# Reshaping a minibinder against an Mth938-like protein

The starting design is an 87-residue minibinder that rests on an Mth938-like domain-containing protein from Alphaproteobacteria. Every structure and binding effect described here comes from computation, with nothing measured.

Target sequence: MSDDQLHLPGQYAIDSYGNGGFRFADMSHKGSLLILPAAMSNWPVKDGDELIETQFTKIIEQADSIDILVLGMGDKMYIPPKPIRQMCKQAGIVIEFMSTSNAVRTYNVLLDEQRRIAAALIAIE

Starting design: SSELYRKLIEIAGFRLADEIINDDDDIVDEKAFEKYYKKKIKNLDELAEIVKKDPKNKKLLEQVEDVKEDVKNFRKQVKEMVKEANQ

The binder's first helix lies against target R105, T106 and V109. The following loop runs along the target strand bearing E96 and F97, then brings aspartates toward target K82, R85 and K89. The third helix covers target M77, I79, S99 and N102. Each mutant is built on, and compared with, the running best, initially this design.

## G13->D, D70->E, Q77->I

What happens when the loop gains a charge and two third-helix side chains change?

Result: The mutant is predicted to be very harmful, and cannot be reliably placed on the target. Originally, binder D70 hydrogen-bonds to target S99 and N102, and Q77 to the backbone of target M77 and I79. Both arrangements may suffer, and G13->D may restrict the loop, but no single cause is isolated.

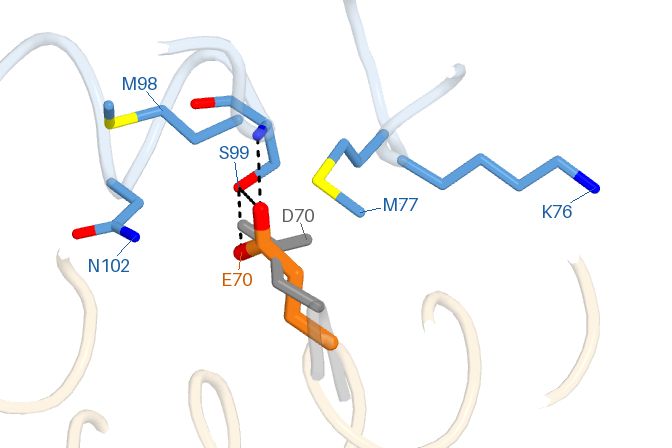
D70->E near target M77, S99 and N102, with the old side chain gray, the new one orange and target residues blue. The close-ups each come from a single predicted structure, whose polar contacts are dashed; the text goes by what most predictions agree on, which may be fewer bonds.

## Y5->W, Q63->S, Q77->A

How does a larger first-helix ring fare alongside two shorter third-helix side chains?

Result: The combination is predicted to be harmless, though no gain. Binder W5 still leans on target R105, and S63 adds a hydrogen bond to it. Binder A77 loses glutamine's hydrogen bonds but still touches target I79, so those bonds seem dispensable in this company.

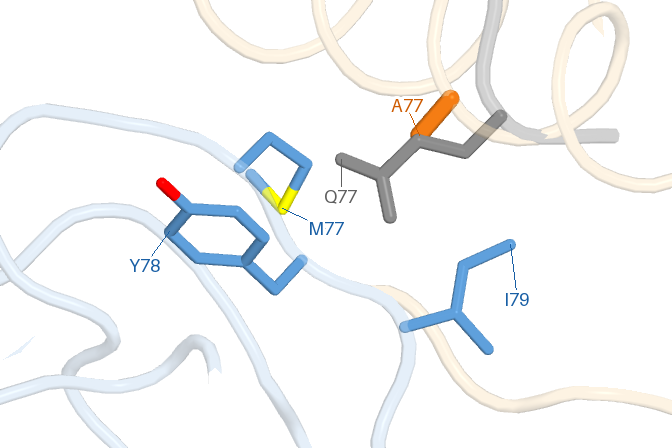
Q77->A beside target M77, Y78 and I79.

## L16->W

What does tryptophan do in the binder's loop?

Result: It is expected to hurt. Leucine sits against target R85 and F97, whereas tryptophan finds no lasting contact. Binder D18 and D23 also lose their salt bridges, suggesting that the bulky ring unsettles the loop.

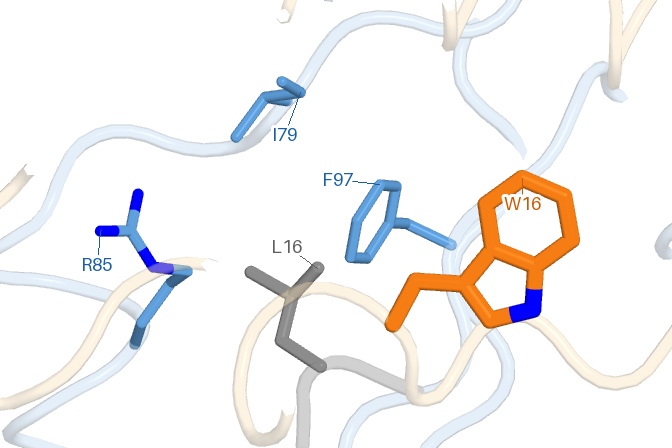
L16->W with target I79, R85 and F97.

## S2->K

Does a positive charge at the start of the first helix matter?

Result: The substitution is predicted to be harmless. Serine has no regular partner, and lysine only grazes target D112, probably too loosely for the opposite charges to count.

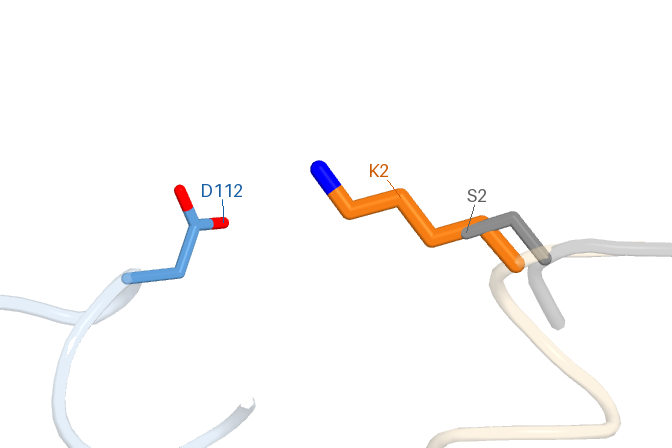
S2->K near target D112.

## F74->L

What if this third-helix ring becomes a branched aliphatic side chain?

Result: Leucine is predicted to be harmless, without improving matters. Like phenylalanine, it nestles against target M77, I79 and F97, so this hydrophobic patch apparently does not require an aromatic partner.

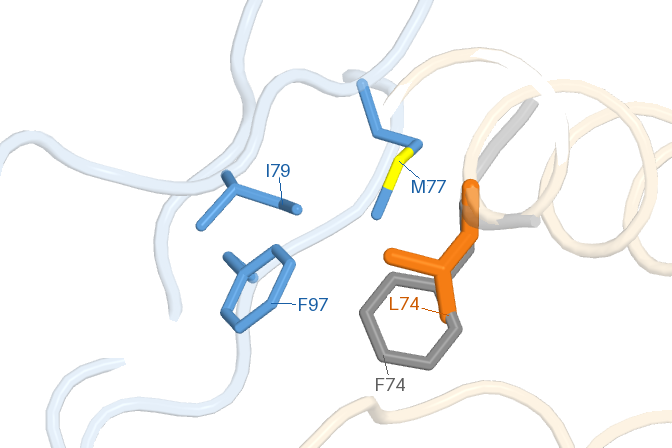
F74->L against target M77, I79 and F97.

## F14->L, Q63->N, D70->N

What follows from a loop leucine and two third-helix asparagines?

Result: Together they are expected to hurt badly. Binder L14 preserves phenylalanine's contacts, and N63 adds a hydrogen bond to target R105. Binder N70, however, abandons target S99 and N102 for the backbone of target M77. That makes the lost carboxylate the likeliest cause, though it is not isolated.

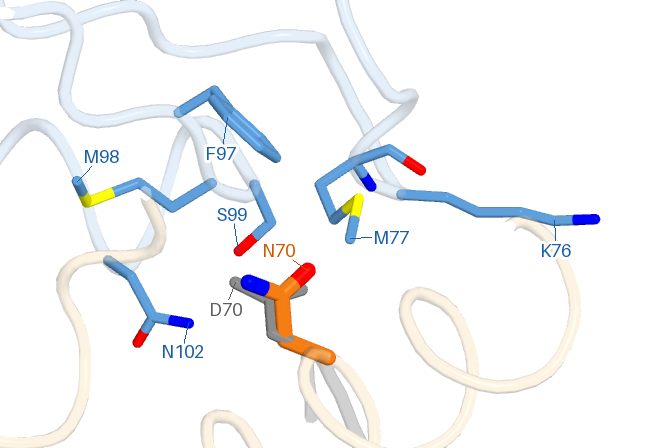
D70->N among target M77, S99 and N102.

## I9->E, Q63->H, D70->S

How does the binder take a first-helix acid and two polar substitutions in the third helix?

Result: The predicted harm is large, and the binder shifts position. Unlike isoleucine, binder E9 misses target R105 and V109, touching T106 and L110. Binder H63 stays against target R105, while S70 loses aspartate's hydrogen bonds. Either altered site could be responsible.

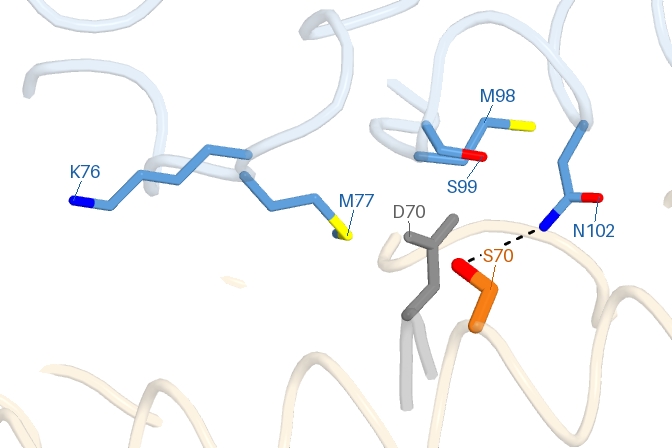
D70->S with target M77, S99 and N102.

## F14->Y, L16->E, Q77->M

What about a hydroxyl and an acid in the loop, plus a third-helix methionine?

Result: This mutant is predicted to be harmful. Binder Y14 trades the backbone pairing with target F97 for a bond to target E96, and E16 leaves target R85 and F97. The binder's new methionine keeps glutamine's neighbors but not its hydrogen bonds. The losses may add up.

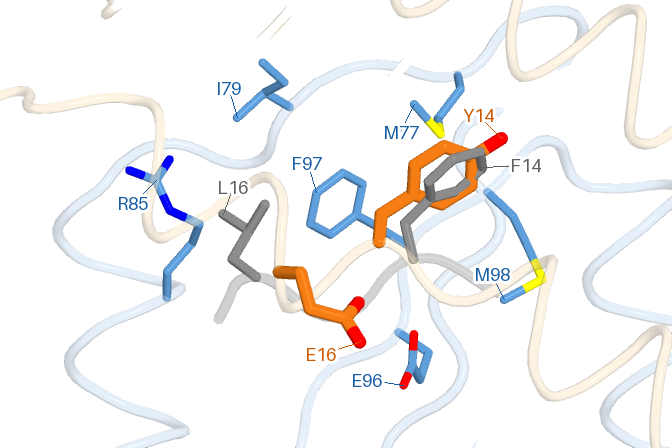
F14->Y and L16->E near target R85, E96 and F97.

## F74->K

How does lysine compare with phenylalanine in the third helix?

Result: It is expected to hurt severely, and no dependable bound arrangement emerges. Since leucine is tolerated here, the likely problem is burying a charge against the nonpolar target residues M77, I79 and F97.

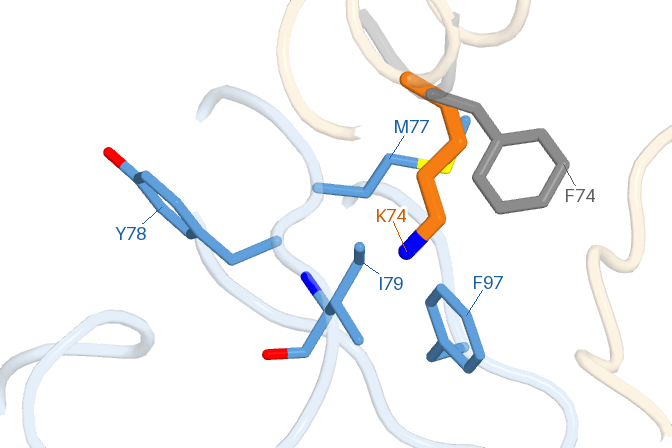
F74->K with target M77, I79 and F97.

## L16->M, D26->K, D70->A

What comes of a loop methionine, a charge reversal and a third-helix alanine?

Result: The set is predicted to be strongly harmful. Binder M16 keeps leucine's partners and adds target I79. Binder K26 loses the salt bridge to target R85, although D25 picks one up. Binder A70 cannot hydrogen-bond through its side chain and merely brushes target M77, again casting suspicion on that position.

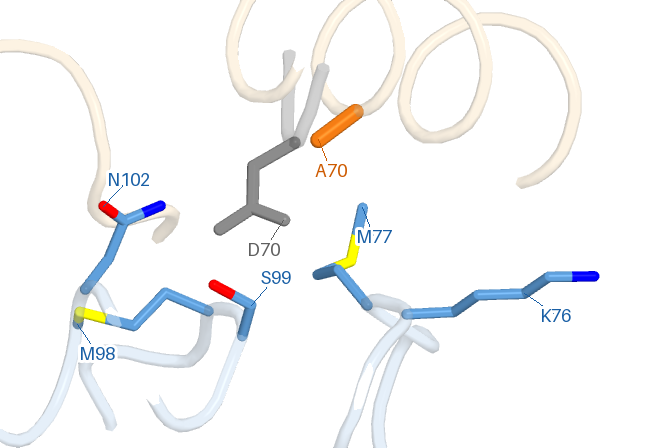
D70->A near target M77, S99 and N102.

## R15->E, D26->Y, D70->L

What happens when three charged binder residues are replaced?

Result: The mutant is expected to hurt greatly, and its placement is uncertain. Binder R15 normally forms a salt bridge with target E96, which glutamate would repel. Tyrosine cannot reproduce D26's bridge to target R85, nor leucine D70's hydrogen bonds. All could contribute.

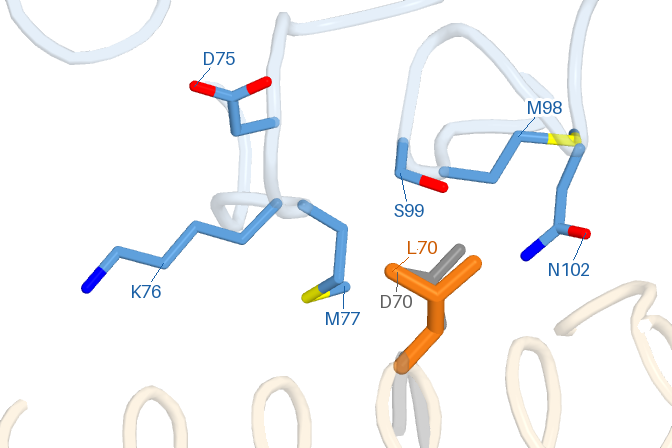
D70->L laid onto the earlier design's pose, near target M77, S99 and N102.

## D70->Y

What does tyrosine alone do at this third-helix position?

Result: It is predicted to be harmful. The ring lies against target M77, M98 and S99 and keeps a hydrogen bond to the S99 backbone, but loses those to the S99 and N102 side chains. Binder D66 also loses its bridge to target R105. Added bulk seems a poor substitute for aspartate's polar fit.

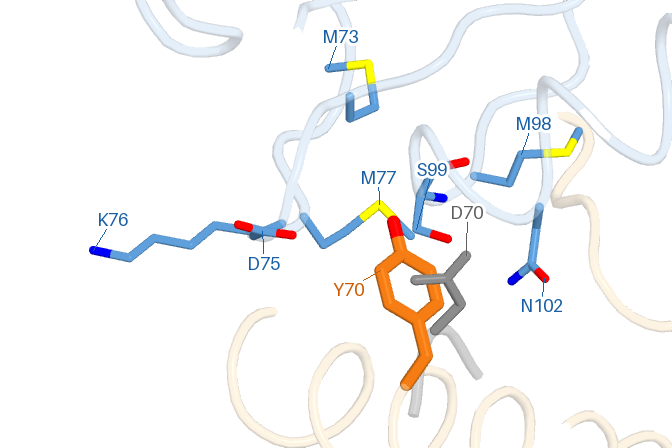
D70->Y among target M77, M98, S99 and N102.

## A12->Q, F14->L, L16->H

How do three substitutions fare where the first helix meets the loop?

Result: They are predicted to be harmless overall. Binder L14 and H16 release target F97, and R15 loses its bridge to target E96. Binder Q12 reaches farther than alanine, touching target N102 and hydrogen-bonding to T106, which may compensate. Losing the contacts at position 16 is thus not always costly.

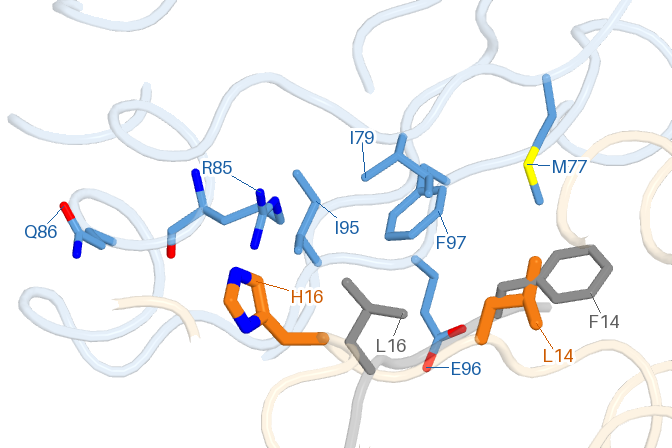
F14->L and L16->H near target R85, E96 and F97.

## F14->M

What if this loop ring becomes a flexible chain?

Result: Methionine is expected to help, and this mutant becomes the running best. It retains contact with target M77 and F97, including the F97 backbone pairing, while adding contact with target M98 and a backbone hydrogen bond to E96. Its flexibility may let the loop settle more closely along the strand.

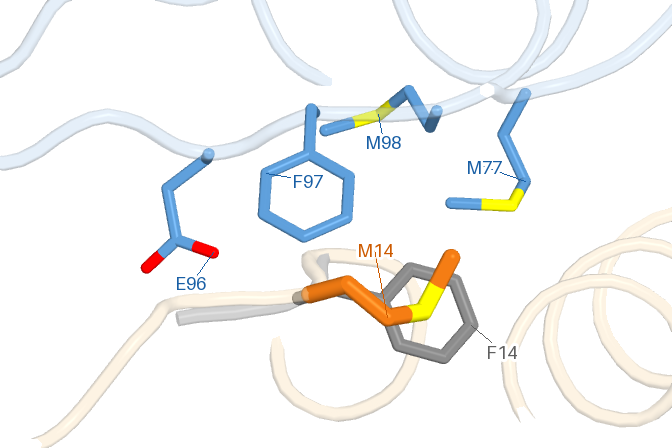
F14->M with target M77, E96, F97 and M98.

## D25->T

What is the effect of removing this loop charge?

Result: The substitution is predicted to be harmless but is not kept. Both aspartate and threonine only skim target K82, so there is probably little to lose.

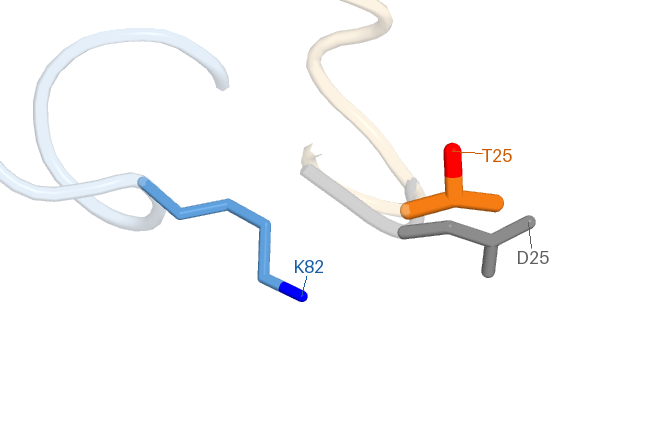
D25->T near target K82.

## I9->V, N43->G, R75->K

How does one substitution in each helix play out?

Result: The trio is predicted to be helpful and joins M14 in the running best. Binder V9 touches target R105, T106 and V109 just as isoleucine does. Positions 43 and 75 have no persistent target contact before or after, and M14 loses touch with target M98. The contacts do not explain the gain.

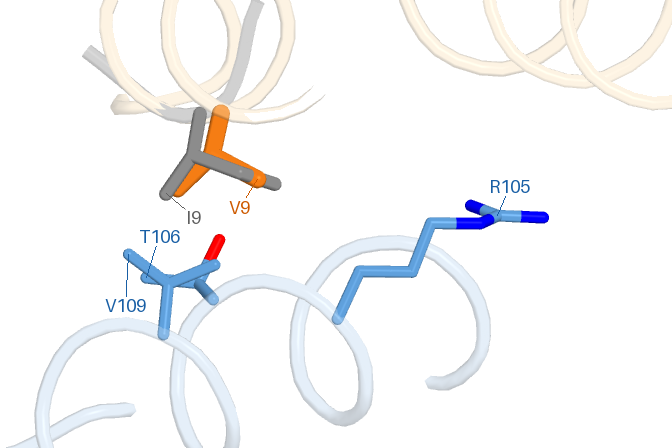
I9->V against target R105, T106 and V109.

## R15->V, L16->I, D70->S

What do two beta-branched loop residues and a third-helix serine bring?

Result: They are expected to hurt considerably. Binder V15 keeps target E96 but loses V94, and I16 keeps target F97 but loses R85. Binder S70 is apparently too short to maintain the hydrogen bonds to target S99 and N102, echoing the earlier serine mutant, though the loop may share the blame.

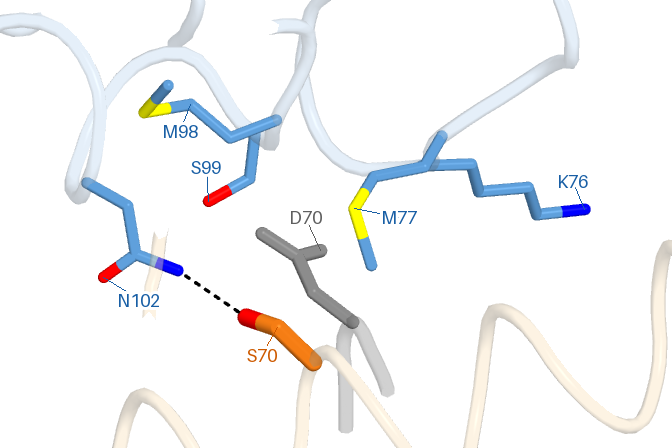
D70->S beside target M77, S99 and N102.

## Y5->I, A12->S, D23->T

What results from two first-helix substitutions and a loop threonine?

Result: This combination is expected to help, and all three enter the running best. Binder T23 exchanges salt bridges with target R85 and K89 for close contact with both and with Q86, retaining the backbone hydrogen bond to Q86. Binder I5 loses target V109 but keeps R105, which L8 now joins, while S12 remains a glancing contact. Snugger packing may explain the gain, but credit cannot be assigned.

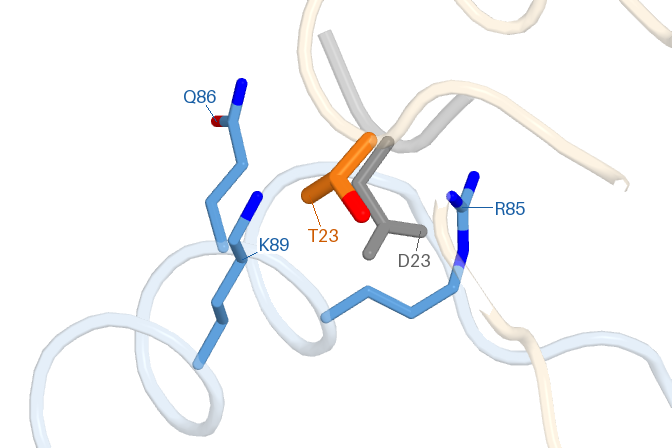
D23->T with target R85, Q86 and K89.

## S2->K, N22->S, V82->I

What happens with substitutions in the first helix, loop and third helix together?

Result: The mutant is predicted to be harmless, and the running best stands. None of the original residues holds the target. Binder K2 now brushes target D112, S22 brushes target R85, and I82 stays out of contact, so all seem peripheral.

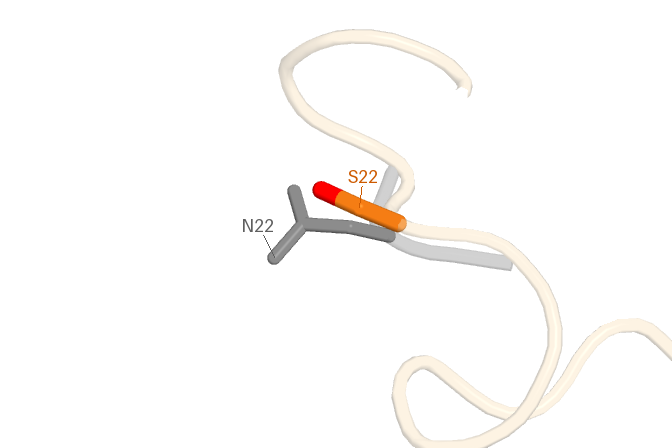
N22->S, with no target residue close enough to be drawn.

## What this target wants from a binder

The overall best carries Y5->I, I9->V, A12->S, F14->M, D23->T, N43->G and R75->K. It is predicted to bind far better than the starting design, with a confidently modelled interface.

Final design: SSELIRKLVEISGMRLADEIINTDDDIVDEKAFEKYYKKKIKGLDELAEIVKKDPKNKKLLEQVEDVKEDVKNFKKQVKEMVKEANQ

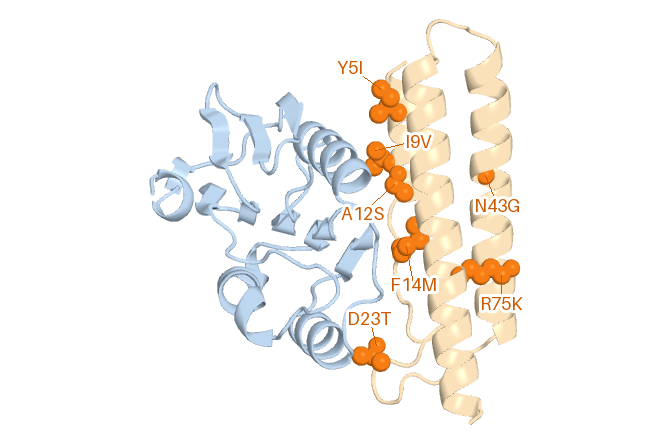
The whole final complex, with the target pale blue, the binder pale orange and side chains that differ from the start as orange spheres.

In the third helix, the predictions favor aspartate at binder position 70, hydrogen-bonded to target S99 and N102. Every mutant replacing it fares worse, though only tyrosine is tried alone. At position 74, they favor phenylalanine or leucine against target M77, I79 and F97.

In the loop, they favor methionine at position 14, with its backbone paired to target F97, and leucine over tryptophan at 16. The best design also keeps R15 opposite target E96, and D18 and D26 opposite target K89 and R85, although these charges are never tested singly. Position 23 need not be acidic.

In the first helix, the favored design sets aliphatic residues at positions 5, 8 and 9 against target R105, with V9 also reaching T106 and V109. Peripheral positions such as 2 and 25 appear to offer little. Above all, the predictions favor avoiding a charge in the hydrophobic patch, a bulky ring at position 16, and any disturbance of the hydrogen bonds around binder D70.